User: The target is DNA-directed RNA polymerase subunit sigma, from Actinomycetes.

Target sequence: MQPGTGGFAEVYAAHVAPVWRYVRLRVPADSDAEDVTSQVFERAIRAWPGYDPARGSVGAWLTGIARYTVADWWRRAGRELPTDPAAPSLAGGTADDDPEGEVLRRLGADEVRRRLGHLTPREREAVALRFGSELTSAEIGALLDVTPSAARMLVHRAVGRLREVLADE

Starting minibinder: MTAEEFFEKYLERVKEAGGDEDEMERAKDEALRELRESGFSPEDKQLVHRAVLQRYIIDLIKEFDKRQ

Co-folded model of the target and the binder:
């Protein structure tokens, strides 16, 4: 039996959708998200020989690369990394079966940016990790350098604040 | 030129690259630049942009997997 006969193609097939969802929440336009997602996987291919499953799942590892790539994208644009995604389009036509994204789709891009302003910087990123990626609280905690319990509380608080914003319409 | 003919032109450049990753990246960058400057509709530009990027990554993965 040969490990890796599926190769990186299986990694790409399994993870392109969650990476796209995360990136889509962090950059302003669909074309930017396509560029960044492409760059995430280009970087992932080059880093793949160093991936260590003992340190985390492939999904968490890829999300870490996505976080770096988003930060780099904002830096190249001559702007500081925003604490919330700059009002990206949340009405992705291919995300029809994403009930967790349903809340964000109802608000529209400009309104989402305004309403995320009530969240702390870590809460905003936790929303992107929760609604984009399918990471456990432990994985979110590792990415944000907090405990799993703190990650759970942060996500819970952020989701609660978003629900309050929708209720106050 | 149709959007399909444009994409086929990109595919021919990738074929000519023969697995050379620098040439593949150059072909992708050139195709996206030409698409941006084209007279295609916004819808066709978005469709072809996505197709080029997805195909580029798939071809890059194939080259990587050959070496592993």
């Amino acid at each position: 039996m040969q490990p890796g006969t599926g190769g990186f193609a299986e990694v790409y097939a399994a993870h392109v959708a969650p990476v796209w969802r995360y990136v889509r929440l962090r950059v302003p336009a669909d074309s930017d998200a396509e560029d960044v997602t492409s760059q995430v996987f280009e970087r992932a291919i080059r880093a793949w020989p160093g991936y260590d499953p003992a340190r985390g799942s492939v999904g968490a590892w890829l999300t870490g690369i996505a976080r770096y790539t988003v930060a780099d994208w904002w830096r190249r644009a001559g702007r500081e990394l925003p604490t919330d995604p700059a009002a990206p389009s949340l009405a992705g036509g291919t995300a029809d079966d994403d009930p967790e994204g349903e809340v964000l789709r109802r608000l529209g891009a400009d309104e989402v940016r305004r309403r995320l302003g009530h969240l702390t910087p870590r809460e905003r990123e936790a929303v992107a990790l929760r609604f984009g990626s399918e990471l456990t609280s432990a994985e979110i905690g590792a990415l944000l350098d907090v405990t799993p319990s703190a990650a759970r509380m942060l996500v819970h608080r952020a989701v609660g604040r978003l629900r309050e914003v929708l209720a106050d319409e | 030129m149709t959007a399909e003919e444009f994409f086929e032109k990109y595919l021919e450049r990738v074929k000519e690259a023969g697995g050379d990753e620098d040439e593949m990246e150059r072909a992708k960058d050139e195709a996206l630049r030409e698409l941006r400057e084209s007279g295609f509709s916004p819808e066709d530009k978005q469709l072809v942009h996505r197709a080029v990027l997805q195909r580029y990554i798939i071809d890059l993965i194939k080259e990587f997997d050959k070496r592993q």

All structures and binding effects here are computational predictions, with no experimental measurements behind them.

What do the binder substitutions M24L, H49K and R50H do in the first round?

Reply: The variant ranks lower, so the starting design remains the running best. In that design, H49 and R50 on binder helix 3 both rest against target E34. H49 also hydrogen-bonds to target D35, and R50 forms a salt bridge with E34, while M24 on helix 2 has no stable contact. The variant cannot be placed reliably on the target, so its contacts are unknown and no single substitution can be blamed.

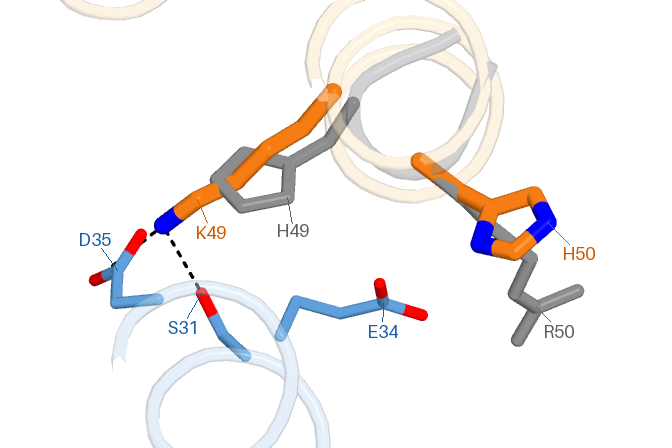
H49K and R50H are shown with old side chains in gray, new ones in orange, and target S31, E34 and D35 in blue. Only one of the repeated predictions is pictured each time, with dashes for its possible hydrogen bonds; the text follows the consensus of the predictions, so the two can differ.

User: What about H49K with K62E?

Reply: This pair is predicted to bind better and becomes the running best. Binder K49 replaces the histidine's contacts with a salt bridge to target D35 and a hydrogen bond to target S31. Binder I57 also gains contact with target F41, while binder L53 loses target D35. A long, positive lysine plausibly suits this acidic patch. Position 62 has no stable contact either way, but its contribution cannot be separated out.

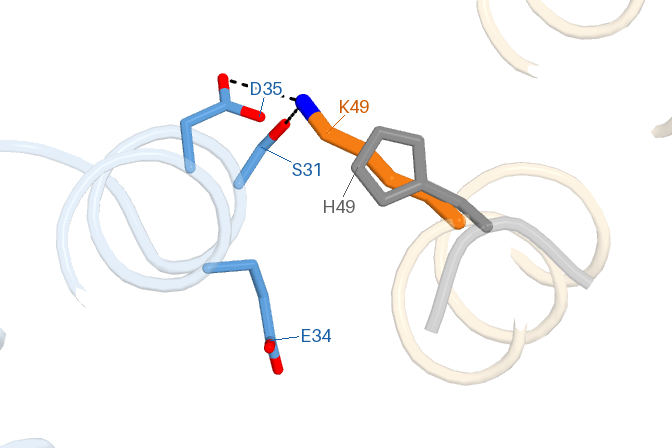
H49K is shown beside target S31, E34 and D35.

User: How do L53R and F64L fare?

Reply: They come out far behind in the prediction. Binder R53 keeps contact with target S38 but trades packing on E34 for packing and a salt bridge with D35. The smaller L64 still meets target F8 and W48 but loses I45. Binder K28 gains a salt bridge to target E42, yet binder K49 and Y56 lose their hydrogen bonds to target S31 and E42, and R50 no longer rests on target E34. The new charge pairs apparently fail to make up for these losses.

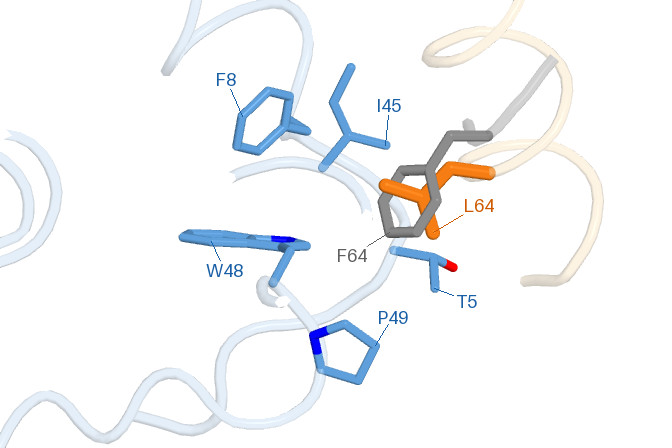
F64L is shown with target F8, I45, W48 and P49.

User: And R50H alone?

Reply: It ranks far lower than the running best. Histidine lies against target E34 just as arginine does, and farther along the helix binder L60 loses contact with target E42. Giving up a positive charge beside a glutamate might matter in this particular design, but the contacts do not explain so large a drop.

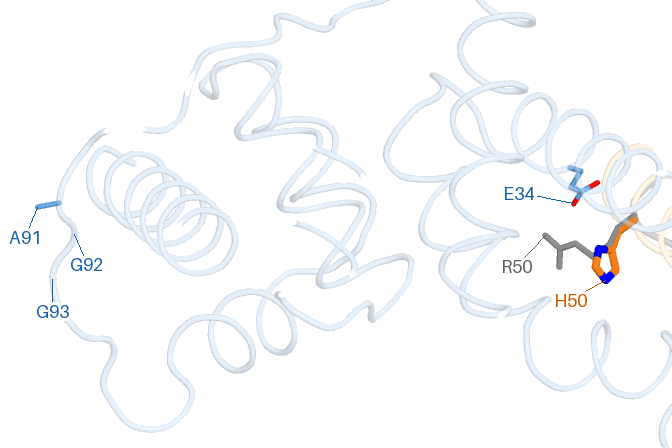
R50H is shown with target E34, A91, G92 and G93.

User: What happens with R50N and Q54Y?

Reply: The combination is predicted to be very damaging. In the running best, R50 leans on target E34 and Q54 only grazes target Y12. The substitutions shorten and neutralize the first side chain and put a bulky ring on the second. Either could disturb the fit, but there is no trustworthy model of the complex to show how.

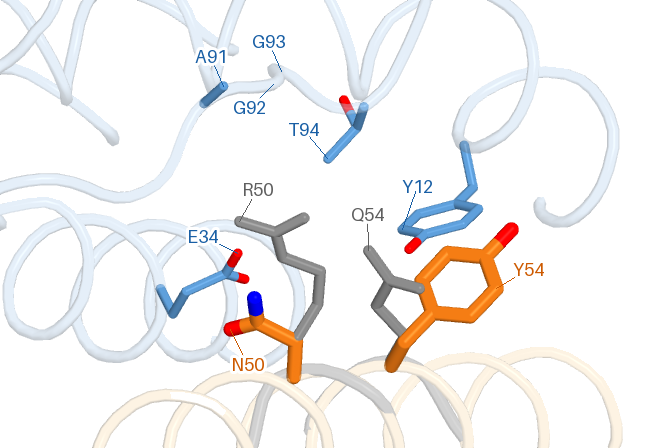
Q54Y and R50N are overlaid on the earlier design's pose, near target Y12 and E34.

User: How about Q54T, I61Y and F64V?

Reply: This variant is predicted to bind far worse, and its position on the target is uncertain. Beforehand, binder I61 nestles among target F8, A9, Y12 and I45, and binder F64 covers target F8, I45 and W48. Tyrosine may crowd this hydrophobic surface while valine underfills it, though the change at 54, on the edge of target Y12, could also contribute.

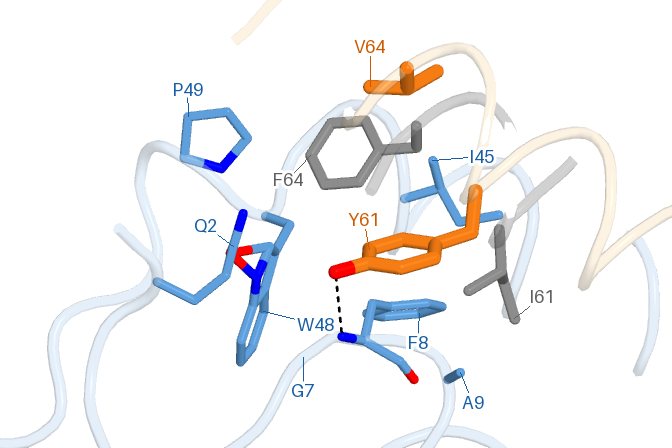
I61Y and F64V are shown with target F8, A9, I45 and W48.

User: What does K9A do on binder helix 1?

Reply: It comes out behind in the prediction, so the lysine stays. Neither side chain has a lasting contact with the target, and the interface offers no explanation. An effect on the binder's own fold or charge is possible.

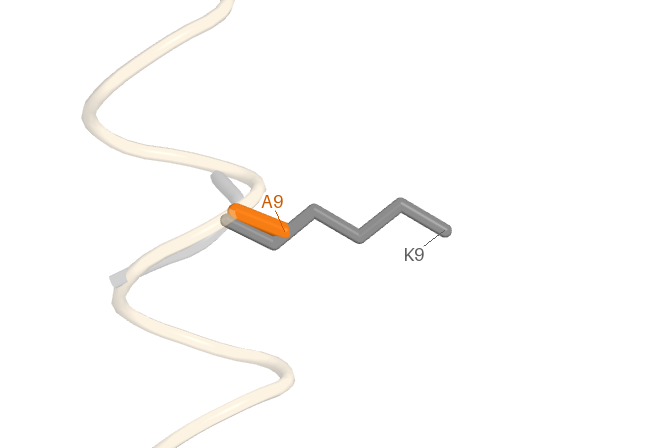
K9A is shown, with no target residue close enough to draw.

User: And Q54N?

Reply: The design ranks far lower. Asparagine keeps the amide and is only one methylene shorter, and both residues merely brush target Y12. The contacts leave the loss unexplained, although asparagine's weaker preference for helices could unsettle binder helix 3.

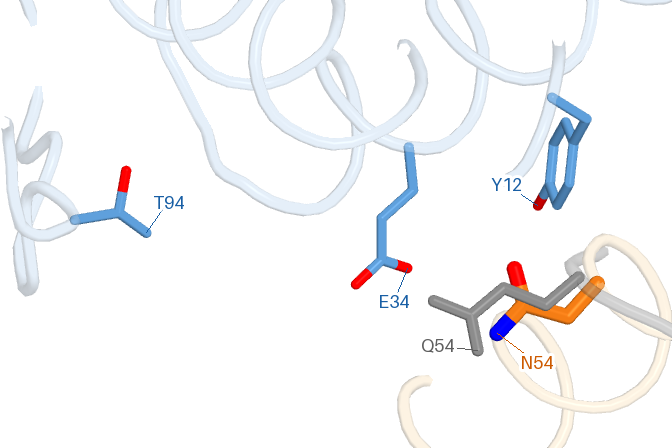
Q54N is shown with target Y12, E34 and T94.

User: What comes of K49G with F64R?

Reply: Together they are predicted to be highly damaging, and no dependable bound arrangement emerges. Glycine removes the side chain that reaches target S31 and D35, and it tends to loosen helices. Arginine puts a charge where phenylalanine meets the hydrophobic target residues F8, I45 and W48. Both are plausible causes, and this round cannot distinguish them.

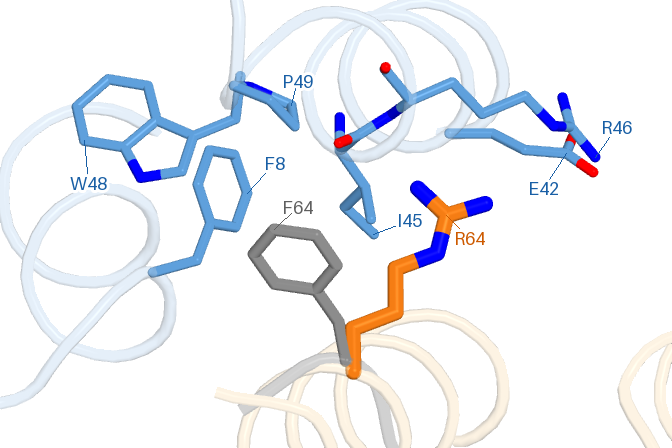
F64R is overlaid on the earlier design's pose, near target F8, I45 and W48.

User: How does D59S compare?

Reply: It is predicted to be advantageous and joins H49K and K62E in the running best. Position 59 lies on binder helix 3, but neither aspartate nor serine steadily touches the target, so direct contacts do not account for the gain. Removing a negative charge may help the helix sit against an acidic surface.

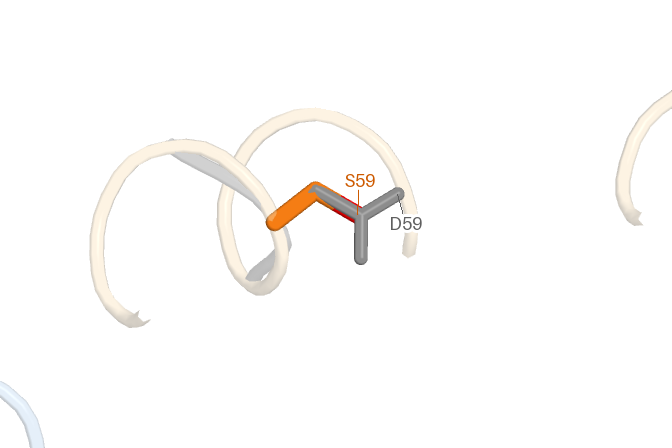
D59S is shown, with no target residue within drawing range.

User: What about Q46L, L47A and R50H?

Reply: This set comes out ahead in the prediction, and all three substitutions carry forward. Where binder Q46 has no stable contact, L46 lies against target D30 and S31. Position 47 stays out of contact. Binder H50 keeps the packing on target E34 and adds a hydrogen bond to it, and binder K49 now rests on E34 too.

Since R50H alone ranks far lower in an earlier design, its effect seems to depend on its surroundings. The added leucine contact may steady this end of the helix, but it is not tested alone.

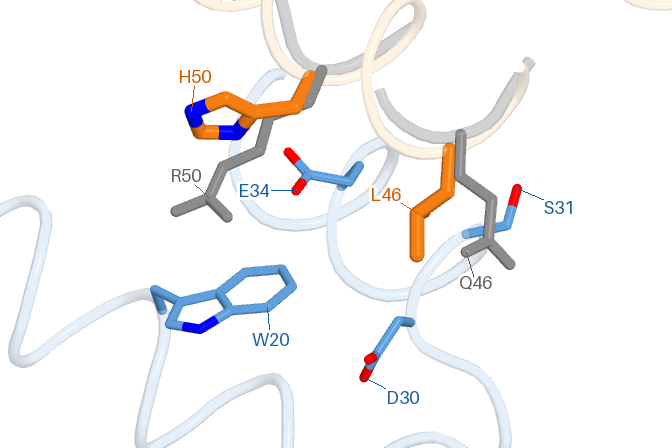
Q46L and R50H are shown with target W20, D30, S31 and E34.

User: What is the result for Y56K and L60M?

Reply: The pair is predicted to bind far worse than the running best. Binder Y56 and L60 both press against target E42, and the tyrosine also hydrogen-bonds to it. Lysine could in principle pair with that glutamate, but the variant's placement is too uncertain to show new contacts. Two flexible side chains may be a poor replacement for the firmer shapes of tyrosine and leucine.

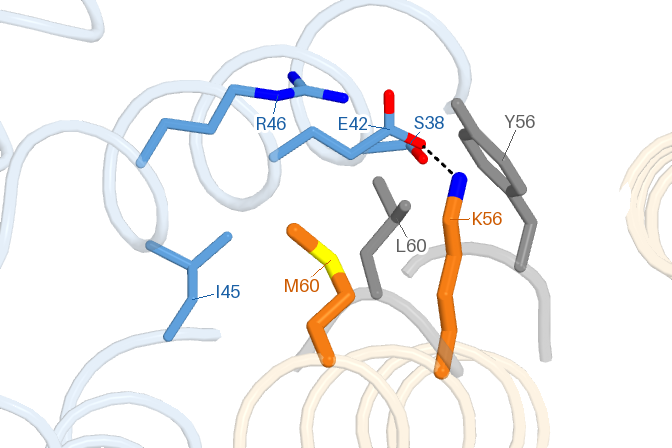
L60M and Y56K are shown with target S38, E42, I45 and R46.

User: And Y56K combined with I57M and F64Q?

Reply: That variant ranks far lower, with no reliable docked structure. Besides removing the tyrosine at target E42, it alters binder I57, which fits among target Y12, S38, F41 and E42. It also puts a polar amide in place of the ring covering target F8, I45, W48 and P49. Lost packing is a likely cause, though the share of each substitution is unknown.

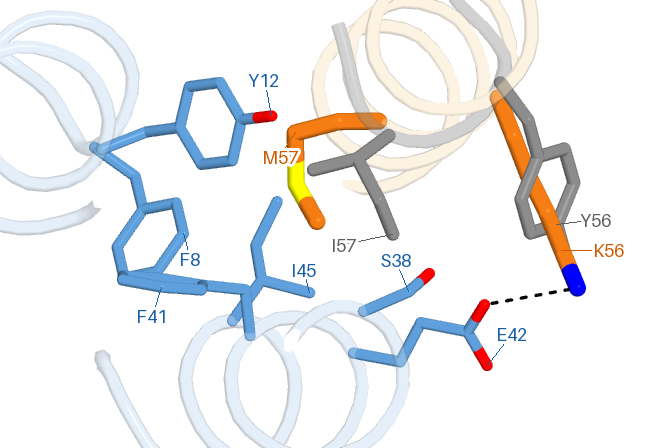
I57M and Y56K are shown with target Y12, S38, F41 and E42.

User: What do E23L and H50R do?

Reply: They are predicted to be tolerated, ranking about level with the running best, which stays unchanged. Binder R50 still lies against target E34, with a salt bridge replacing the histidine's hydrogen bond, while binder K49 loses its packing on E34. Position 23 on helix 2 has no stable contact before or after. In this setting, either residue at 50 appears able to serve the glutamate.

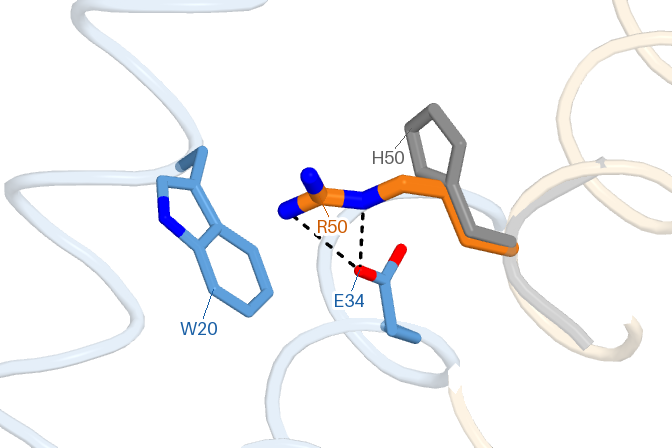
H50R is shown near target W20 and E34, with the old binder overlaid on the new pose.

User: How do I57L, I58V and Q68F fare?

Reply: They come out far behind in the prediction, and the binder has no convincing placement. In the running best, I58 only skims target Y12, and Q68 on the terminal loop hardly reaches target Q2. Binder I57 is much more engaged, touching target Y12, S38, F41 and E42. That makes leucine's different branching a reasonable suspect, but the round does not isolate it.

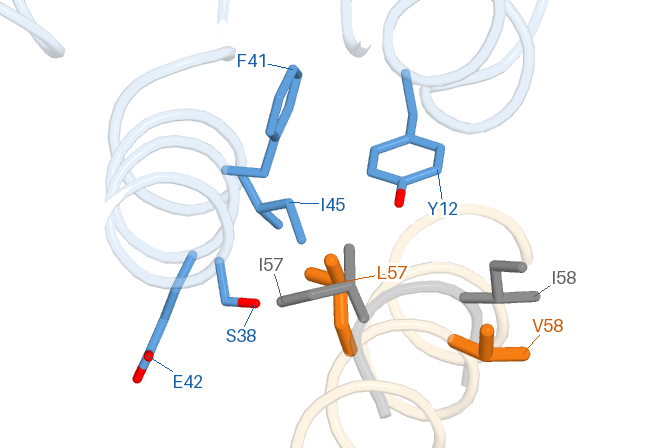
I57L and I58V are shown with target Y12, S38, F41, E42 and I45.

User: What about A3P, F7Y and D44E?

Reply: The variant ranks about the same, so the substitutions are not kept. Binder positions 3 and 7 are on helix 1 and position 44 is on helix 3. None holds a contact with the target in either form, which is consistent with the neutral result.

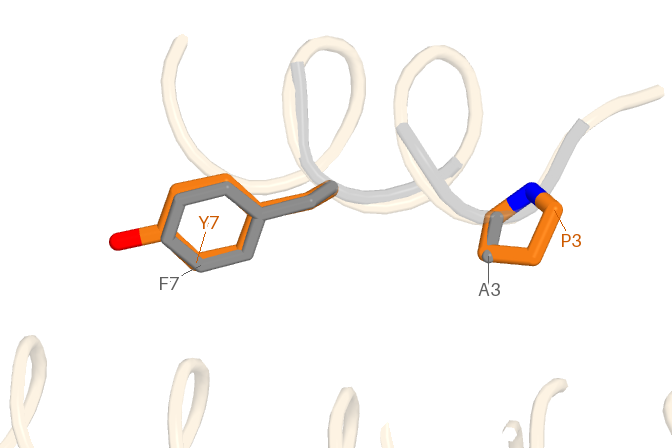
A3P and F7Y are shown, with no target residue near enough to draw.

User: Which design is best overall?

Reply: The design carrying Q46L, L47A, H49K, R50H, D59S and K62E is best. It ranks far higher than the start, and its interface is predicted with confidence.

Its sequence is: MTAEEFFEKYLERVKEAGGDEDEMERAKDEALRELRESGFSPEDKLAVKHAVLQRYIISLIEEFDKRQ

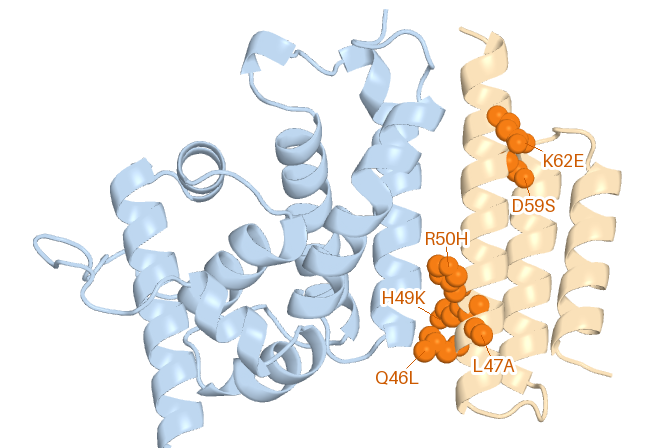
The whole final complex is shown with the target in pale blue, the binder in pale orange, and side chains that differ from the start as orange spheres.

User: What does this target want from a binder?

Reply: The predictions favor one helix spanning an acidic patch and a hydrophobic patch. At the acidic end, they favor binder L46 against target D30 and S31, a positive K49 reaching target S31 and D35, and a partner for target E34 at position 50. Arginine or histidine can fill that role, though histidine fares well only in the design that also has L46, A47 and S59.

In the middle, the favored binder keeps L53 against target E34 and S38, the branched I57 against target Y12 and F41, and Y56 and L60 around target E42. At the hydrophobic end, it keeps the aliphatic I61 and aromatic F64 over target F8 and I45, with binder D65 hydrogen-bonding to the backbone of target F8 and A9.

The predictions disfavor variants that put charged or polar residues at binder positions 53 or 64, place lysine at 56 or glycine at 49, or reshape 57, 60, 61 or 64, although all that evidence comes from combined substitutions. Positions with little or no contact matter too: serine is favored over aspartate at 59, while Q54N and K9A are best avoided.